Target, a CopC domain-containing protein from an Actinomycetes bacterium: MRKLTSSLFIVLFAASSILETNWAAAHGQFVSSNPKANSVVAKVPKLVWVEFDGNLITIADKQTNFLTVKNSKGKELSDGEAFVSGARVSVNIKDRGANGKIKVSWRIVSEDGHPVSSYLTFTVRK

Starting antibody Fv: VH: QVQLVQSGAEVKKPGASVKVSCKAFGYTFYDYSTHWVRQAPGQGLEWVGWIIPDDGSTNYAQKFQGRVTMTRDTSISTAYMELSRLRSDDTAVYYCARAAEFFNYTQIWGQGTMVTVSS VL: DIQMTQSPSSVSASVGDRVTIACRASESISSERNWYQQRPGKAPQLLIYAADTLQSGVPSRFSGSGSGTDFTLTINSLQPEDFATYYCQQDIFPPYTFGGGTKLEIK

Predicted starting complex, target first:
């Protein structure tokens, strides 16, 4: 099980929240992606994903982590909602015929409970 | 020269609708999203939504969902925003603006259209 | 929704002064944050996009800085044409919210 939905618990802090400050602040940083940031590929892959430096938090029946894949005109290329496995957010692609520069954007909730938003680009050159 | 020219001021009663037009000059209209932003008298800027002229797809701020409709006519390079069931707190200047490629910051702004809603 | 909180709401300054305007986002943002200038009776105009990049034609006395949730606009050596209202904005996720504005007035 990669989801935390059954527990519904964010990290349990002991009576001294001061002792745990700042350790969680490092999470939610970009590690890797498919496609790689700033890369050139022949085709948008069937699955676009982004990997972070810590697990992402999910809540049953609520989308908490978002991933969008858009062409330069702002058209969404993905199919359905993003899904999470551990430290990775992923989305399936319906429009794999797109060409040119593609923007991958996210809003994720790291294990410390704070949302983080950012983006990367890659280029399709047929 | 690149510019956006909006329709003139409107005075409406509560419960009515208003449709504001925004005509693009000097750029390829269907290549860029058009955003709408409003500003009540003496207040700040409030994002209303955008339209992609290519396929007509839209995105609206939640508070306007169900009352706003954005459309376009690509043959005349014109975007439209219609706001229905007007209330007095919809009194504002309504701006259209062209976003940059890939991004949602706006580089070119229309002159604004004052919409006044009063009994 | 990401809230953008600006401070101060107004500031009085003289020509030649250095002014800073703060903006705080309710969530961490990397580079998708912008600044706009609005002169009285005019539409807003883009000053700074992507955190710190000046829009074409904007004087170098304007600069943007900051990281995480805390951002600033700095105006060095104020000129008469700089007396206006300034807005920050995030453009990562809709609604693309603006700050409440900072009115810069002549002392």
């Amino acid at each position: 099980m990669r989801k935390l939905t059954s527990s519904l618990f964010i990290v349990l802090f002991a009576a001294s929240s001061i002792l745990e400050t700042n350790w969680a602040a490092a999470h939610g940083q970009f590690v890797s992606s498919n496609p790689k940031a700033n890369s050139v590929v022949a085709k948008v892959p069937k699955l676009v994903w982004v990997e972070f430096d810590g697990n992402l938090i999910t809540i049953a029946d609520k989308q908490t982590n978002f991933l969008t894949v858009k062409n330069s005109k702002g058209k969404e290329l993905s199919d359905g909602e993003a899904f999470v496995s551990g430290a990775r957010v992923s989305v399936n692609i319906k429009d794999r015929g797109a060409n040119g520069k593609i923007k991958v954007s996210w809003r994720i909730v790291s294990e410390d409970g704070h949302p983080v938003s950012s983006y990367l680009t890659f280029t399709v050159r047929k | 020269q690149v510019q956006l020219v909006q329709s003139g001021a409107e005075v409406k009663k509560p419960g009515a609708s208003v449709k504001v037009s925004c005509k693009a000059f000097g750029y390829t209209f269907y290549d860029y999203s058009t955003h709408w932003v409003r500003q009540a008298p003496g207040q700040g800027l409030e994002w209303v939504g955008w339209i992609i002229p290519d396929d007509g797809s839209t995105n609206y701020a939640q508070k306007f969902q169900g009352r706003v409709t954005m459309t376009r006519d690509t043959s005349i390079s014109t975007a439209y925003m219609e706001l229905s069931r007007l209330r007095s707190d919809d009194t504002a200047v309504y701006y259209c603006a062209r976003a940059a490629e890939f991004f949602n910051y706006t580089q070119i702004w229309g002159q604004g259209t004052m919409v006044t809603v009063s009994s | 929704d990401i809230q953008m909180t600006q401070s101060p709401s107004s500031v009085s300054a003289s020509v030649g002064d250095r002014v800073t305007i703060a903006c705080r986002a309710s969530e961490s943002i990397s580079s998708e944050r912008n600044w706009y200038q609005q002169r009285p009776g005019k539409a807003p105009q883009l000053l700074i996009y992507a955190a710190d990049t000046l829009q074409s034609g904007v004087p170098s006395r304007f600069s943007g800085s900051g990281s995480g949730t805390d951002f600033t606009l700095t105006i060095n050596s104020l000129q008469p044409e700089d007396f206006a209202t300034y807005y920050c904005q995030q453009d990562i996720f809709p609604p693309y919210t603006f700050g409440g504005g900072t009115k810069l007035e002549i002392k």

All structures and effects described here were predicted, and none rests on a binding measurement. Numbering is sequential along each chain. Binder residues are marked VH or VL, and unmarked residues are the target's.

The site comprised a lysine-rich loop, N71 to K75, and neighbouring strands. At the loop, VH D31 and VH D54 formed salt bridges with K73, VH I52 lay against G74, and VH F102 reached from S72 to the strand at K101. On the strands, VL E27 paired with R107 and VL E32 with K103, while VH F103, VL I92 and VL F93 supplied nonpolar packing. Each trial was compared with the parent sequence, the best design up to that point.

## Trial 1: VL S28L

Carrying VL S28L, the Fv was predicted to be a stronger binder than the parent sequence. In CDR-L1, serine had only grazed P115, V116 and S117. Leucine packed against H114 and V116 and made a backbone hydrogen bond with S117, so its larger nonpolar surface may have helped seat the loop. VH F102 also gained contact with T121. The swap was kept.

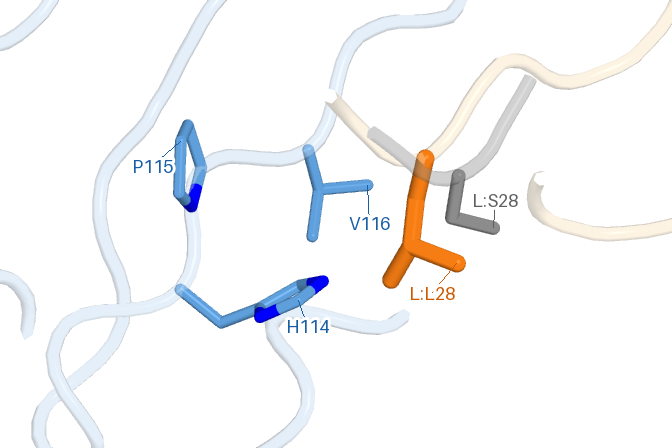
VL S28L, with the old side chain in gray, the new in orange, and target residues H114, P115 and V116 in blue. Only one of the repeated predictions is pictured each time, with dashes for its possible hydrogen bonds; the text goes by what most predictions agree on, which may be fewer bonds.

## Trial 2: VH D31S

VH D31S, when placed in the parent sequence, shifted predicted binding very unfavorably. The CDR-H1 aspartate had formed a salt bridge with K73, which neutral serine cannot do. That loss was the likely cause, although the variant could not be placed reliably on the target. Aspartate stayed.

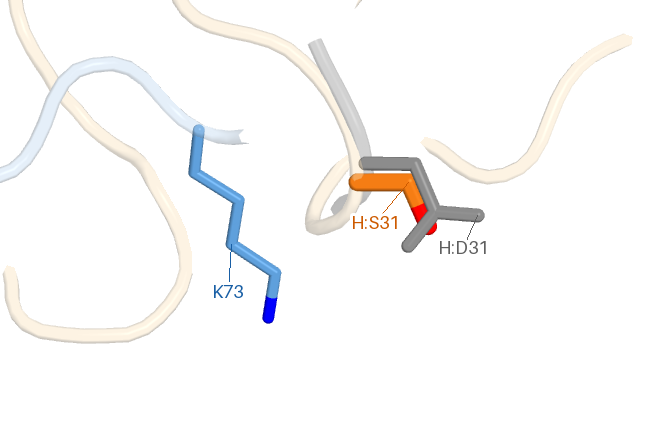
VH D31S beside target K73.

## Trial 3: VL S31Y

Following VL S31Y, computed affinity decreased relative to the parent sequence. Serine had just brushed Y119, and the variant had no dependable pose. There may have been too little room for a ring, and the swap was dropped.

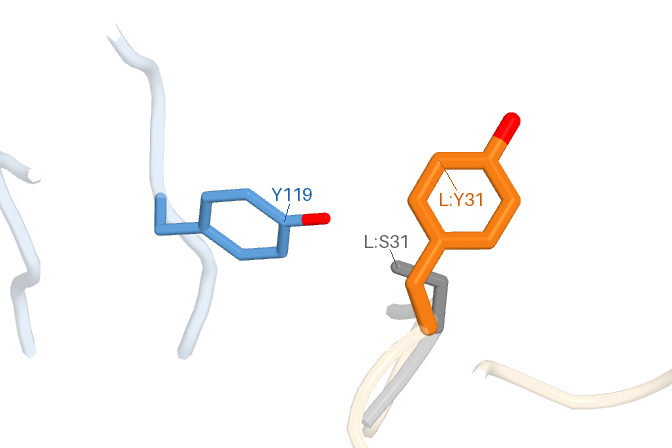
VL S31Y near target Y119, with the variant laid onto the parent's pose.

## Trial 4: VH F102Y

VH F102Y appeared highly detrimental to modelled binding. The CDR-H3 phenylalanine had nestled among N71, S72, K101, I102, K103 and T121, with a backbone hydrogen bond to S72. No trustworthy pose emerged for tyrosine, whose hydroxyl may have been hard to fit or bury there. It was not kept.

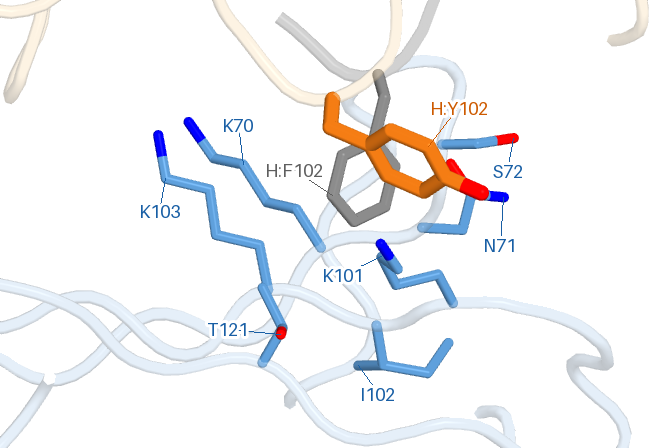
VH F102Y among target N71, S72, K101, I102, K103 and T121.

## Trial 5: VH I52Y

As a variant of the parent sequence, VH I52Y was a weaker predicted binder. Isoleucine in CDR-H2 had rested on K73 and G74. A large ring perhaps fitted poorly so near the target's backbone, but the pose was too uncertain to tell. The swap was set aside.

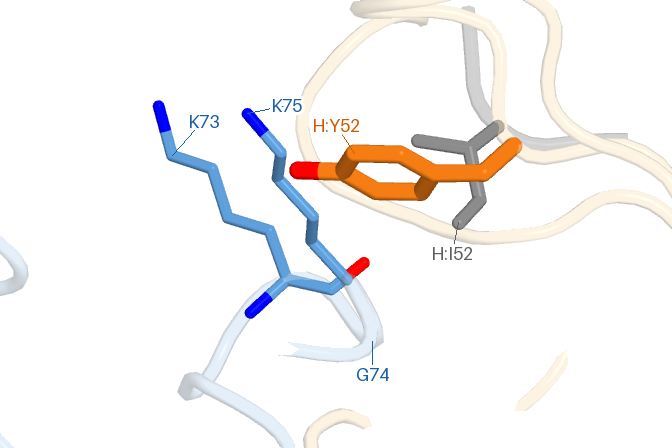
VH I52Y beside target K73, G74 and K75.

## Trial 6: VL E27W

Once VL E27W was made, the binder was expected to grip the target more loosely than the parent sequence did. Glutamate had paired with R107 and leaned on P115. The variant's placement was unresolved, but losing the negative charge was a plausible cause. Glutamate was retained.

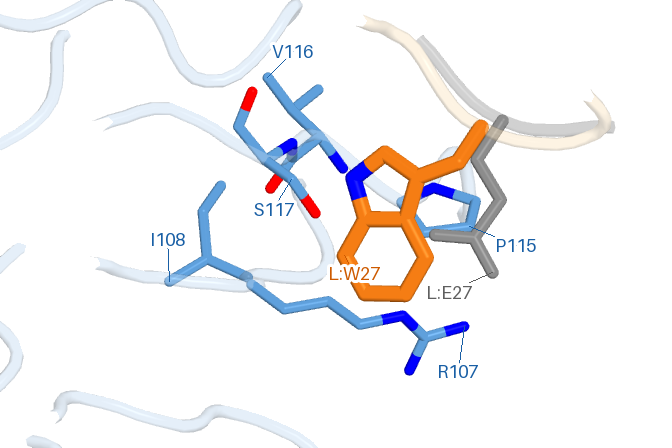
VL E27W near target R107, P115 and S117, with the variant laid onto the parent's pose.

## Trial 7: VH F102L

Carrying VH F102L, the Fv was predicted to bind far more strongly than the parent sequence. Leucine kept the backbone hydrogen bond to S72 and the packing against S72, K101, I102 and K103, while giving up N71 and T121. Taken with the tyrosine result, this suggested that a compact aliphatic side chain fitted better than a ring. The swap was carried forward.

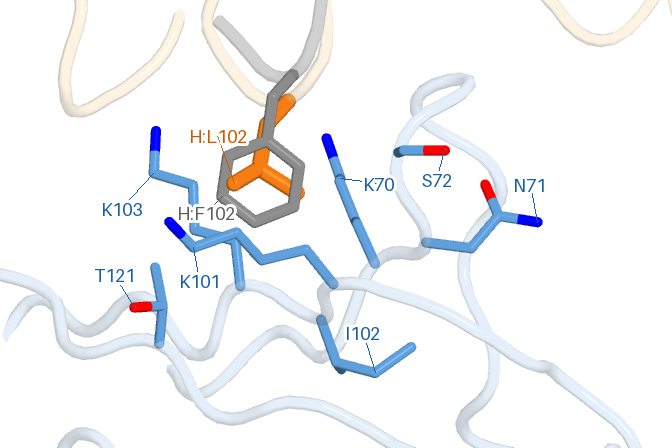
VH F102L among target N71, S72, K101, I102, K103 and T121.

## Trial 8: VH S33L + VH I52L

Placed in the parent sequence, VH S33L + VH I52L shifted computed binding favorably. VH position 33 only skimmed K73 before and after, whereas VH position 52 exchanged G74 for K73 and K75. Leucine may have suited the hydrocarbon stems of those lysines, but neither swap was tested alone. Both were kept.

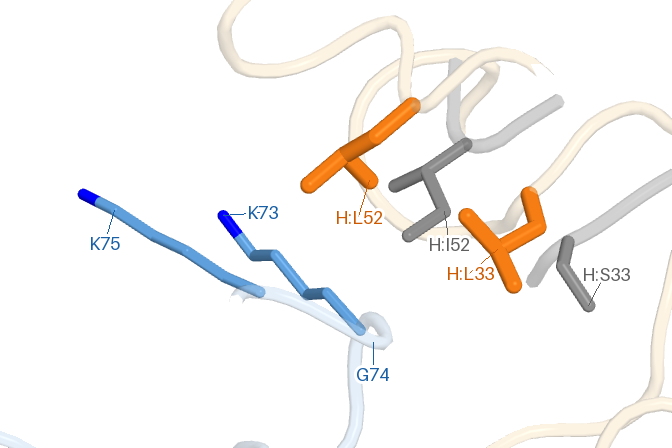
VH S33L + VH I52L beside target K73, G74 and K75.

## Trial 9: VL L28S

Following VL L28S, predicted affinity fell below that of the parent sequence. Serine preserved the V116 packing and the backbone hydrogen bond to S117, while the pose moved and VL F93 picked up W106. These contacts did not explain the loss, but the result agreed with trial 1, and leucine stayed.

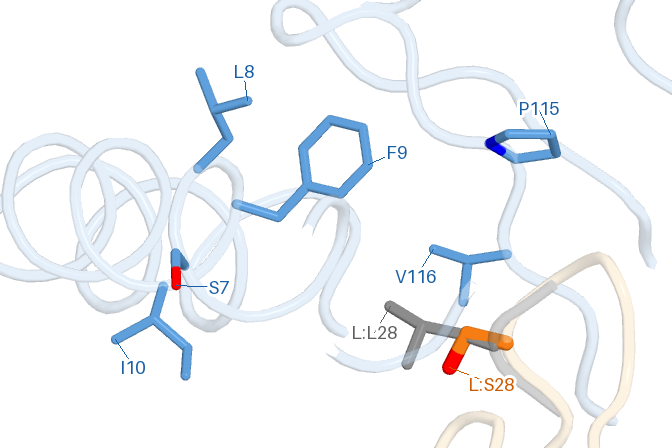
VL L28S with target P115, V116 and the stretch from S7 to I10.

## Trial 10: VH L52W + VL I92H

VH L52W + VL I92H appeared severely detrimental to predicted binding. The leucine had lain along K73 and K75, and the CDR-L3 isoleucine along S117, S118 and Y119. With no reliable pose for the variant, tryptophan's bulk, histidine's polarity or both could have been responsible. Neither was adopted.

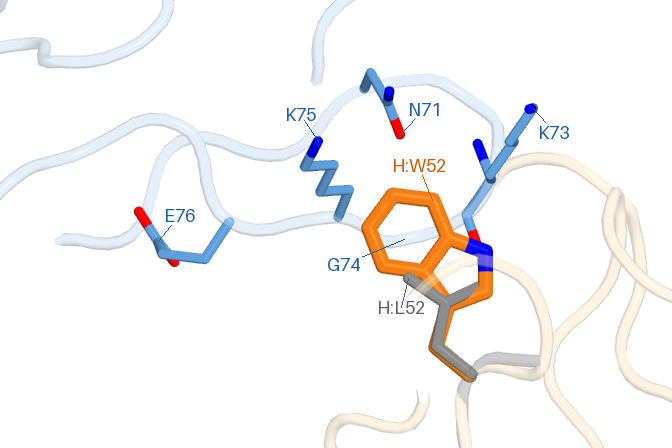
VH L52W near target K73, G74 and K75, with the variant laid onto the parent's pose.

## Trial 11: VH L102Y

As a variant of the parent sequence, VH L102Y was modelled as a far weaker binder. In an altered pose, tyrosine held the backbone hydrogen bond to S72 and still touched S72 and K101, but lost K103. As in trial 4, it seemed too large or too polar for this spot. Leucine remained.

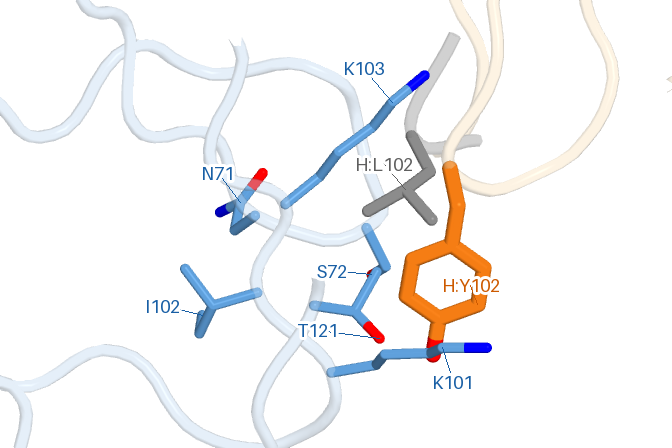
VH L102Y among target S72, K101, I102 and K103.

## Trial 12: VL I92L

Once VL I92L was made, the binder's expected grip was looser than that of the parent sequence. Leucine met S117, S118 and Y119 as isoleucine had, while the pose changed and VH D31 added packing against K73. The contacts gave no clear cause, though isoleucine's branching near the backbone may have matched this strand better. The swap was dropped.

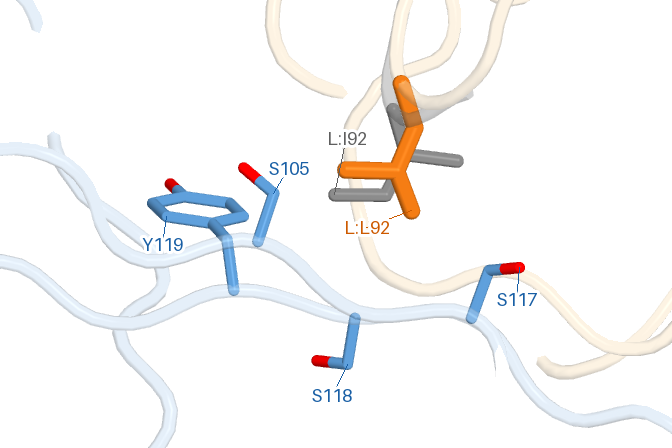
VL I92L beside target S105, S117, S118 and Y119.

## Trial 13: VH Y30F

Carrying VH Y30F, the Fv was predicted to bind much like the parent sequence. Either ring made only glancing contact with K73, so the hydroxyl seemed dispensable. The pose moved and VH D31 gained packing against K73, without evident benefit. Tyrosine was left in place.

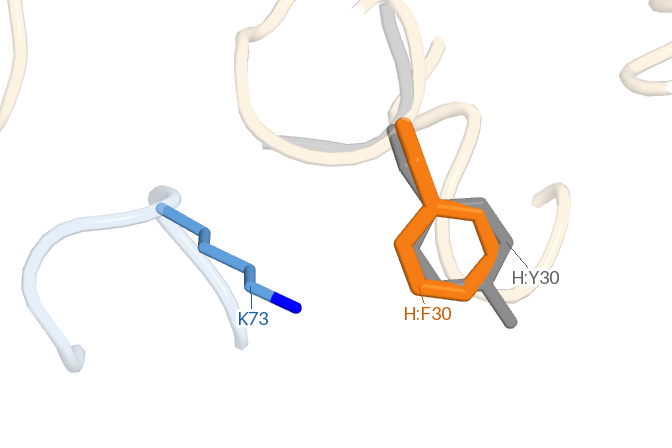
VH Y30F near target K73.

## Trial 14: VL L28Y + VL S30H

VL L28Y + VL S30H, placed in the parent sequence, shifted modelled binding unfavorably. Tyrosine kept leucine's contacts with V116 and S117. Histidine still met S118 but lacked serine's backbone hydrogen bond to S117, and in the changed pose VL F93 reached S105 and W106. Bulkier residues may have disturbed the pairing of CDR-L1 with the strand, though their separate effects were unknown. Both were discarded.

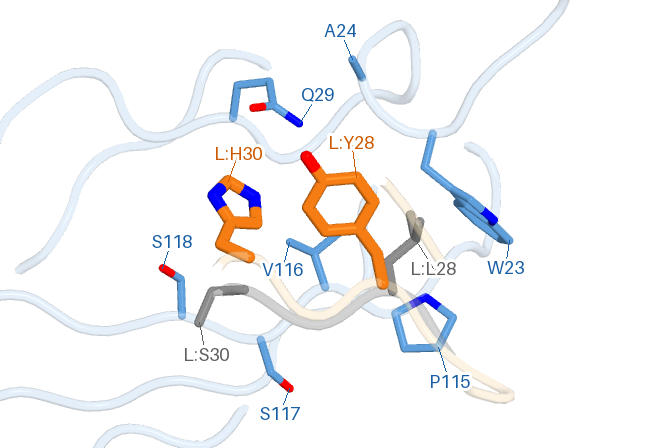
VL L28Y + VL S30H near target V116, S117 and S118, with the parent binder laid onto the new pose.

## Trial 15: VL E27M

Following VL E27M, computed affinity dropped far below that of the parent sequence. Methionine packed against R107, P115 and S117 but could not replace the salt bridge to R107. As the binder repositioned, VH L102 lost K103 and VL I92 lost Y119. Together with trial 6, this implied that charge mattered more than nonpolar surface here. Glutamate stayed.

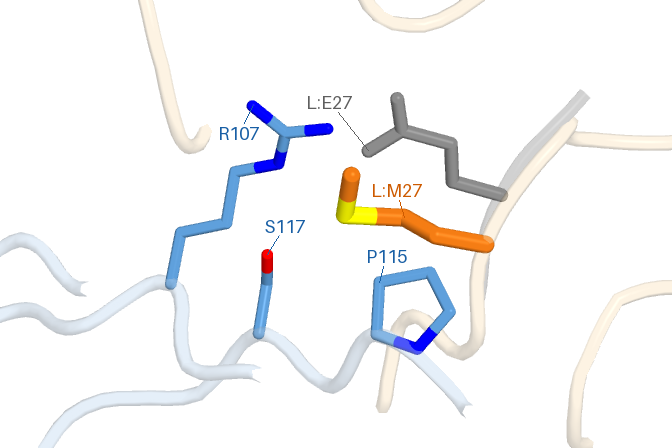
VL E27M beside target R107, P115 and S117.

## Trial 16: VH W50Q

VH W50Q appeared largely inconsequential for predicted binding. Tryptophan had scarcely reached K70, and glutamine made no lasting target contact in a shifted pose. This CDR-H2 position seemed peripheral, and the swap was not taken up.

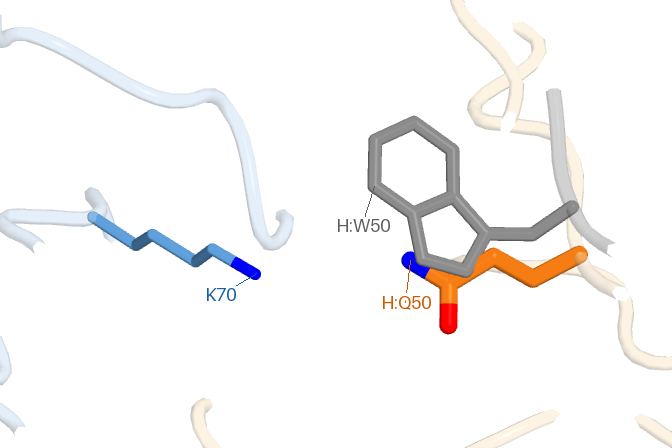
VH W50Q near target K70.

## The resulting design and what the target favored

The best design came from trial 8. It combined VL S28L + VH F102L + VH S33L + VH I52L and was predicted to bind far better than the start, with a confidently modelled interface.

Final sequence: VH: QVQLVQSGAEVKKPGASVKVSCKAFGYTFYDYLTHWVRQAPGQGLEWVGWILPDDGSTNYAQKFQGRVTMTRDTSISTAYMELSRLRSDDTAVYYCARAAELFNYTQIWGQGTMVTVSS VL: DIQMTQSPSSVSASVGDRVTIACRASELISSERNWYQQRPGKAPQLLIYAADTLQSGVPSRFSGSGSGTDFTLTINSLQPEDFATYYCQQDIFPPYTFGGGTKLEIK

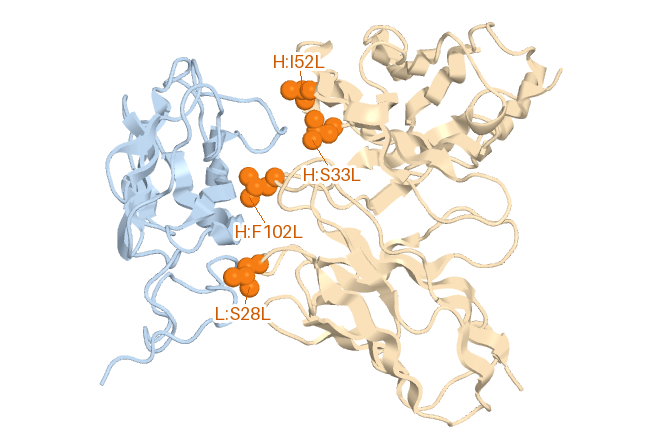
The whole final complex, with the target in pale blue, the binder in pale orange, and side chains that differ from the start as orange spheres.

The predictions favored acidic side chains facing the target's basic ones: VH D31 at K73 and VL E27 at R107, where every neutral replacement tried fared worse. VH D54 and VL E32 made similar pairs with K73 and K103 but were never varied. The aromatic contacts of VH F103 with K103 and Y119, and of VL F93 with F66 and R107, were also untested.

At the packing positions that were varied, the predictions favored medium-sized aliphatic residues. Leucine did best at VH 102, between S72 and K103, and at VL 28, against V116, while isoleucine was preferred at VL 92. Leucines at VH 33 and VH 52 were supported only as a pair. The favored CDR-L1 also bonded to the backbone of S117 through VL L28 and VL S30.

The predictions argued against adding bulky rings, most clearly tyrosine at VH 102, but also tyrosine at VH 52 or VL 31, tryptophan at VL 27, and VL L28Y + VL S30H. VH 30 and VH 50 each tolerated the swap tried, making them the likeliest places to accept a change at little cost to predicted binding.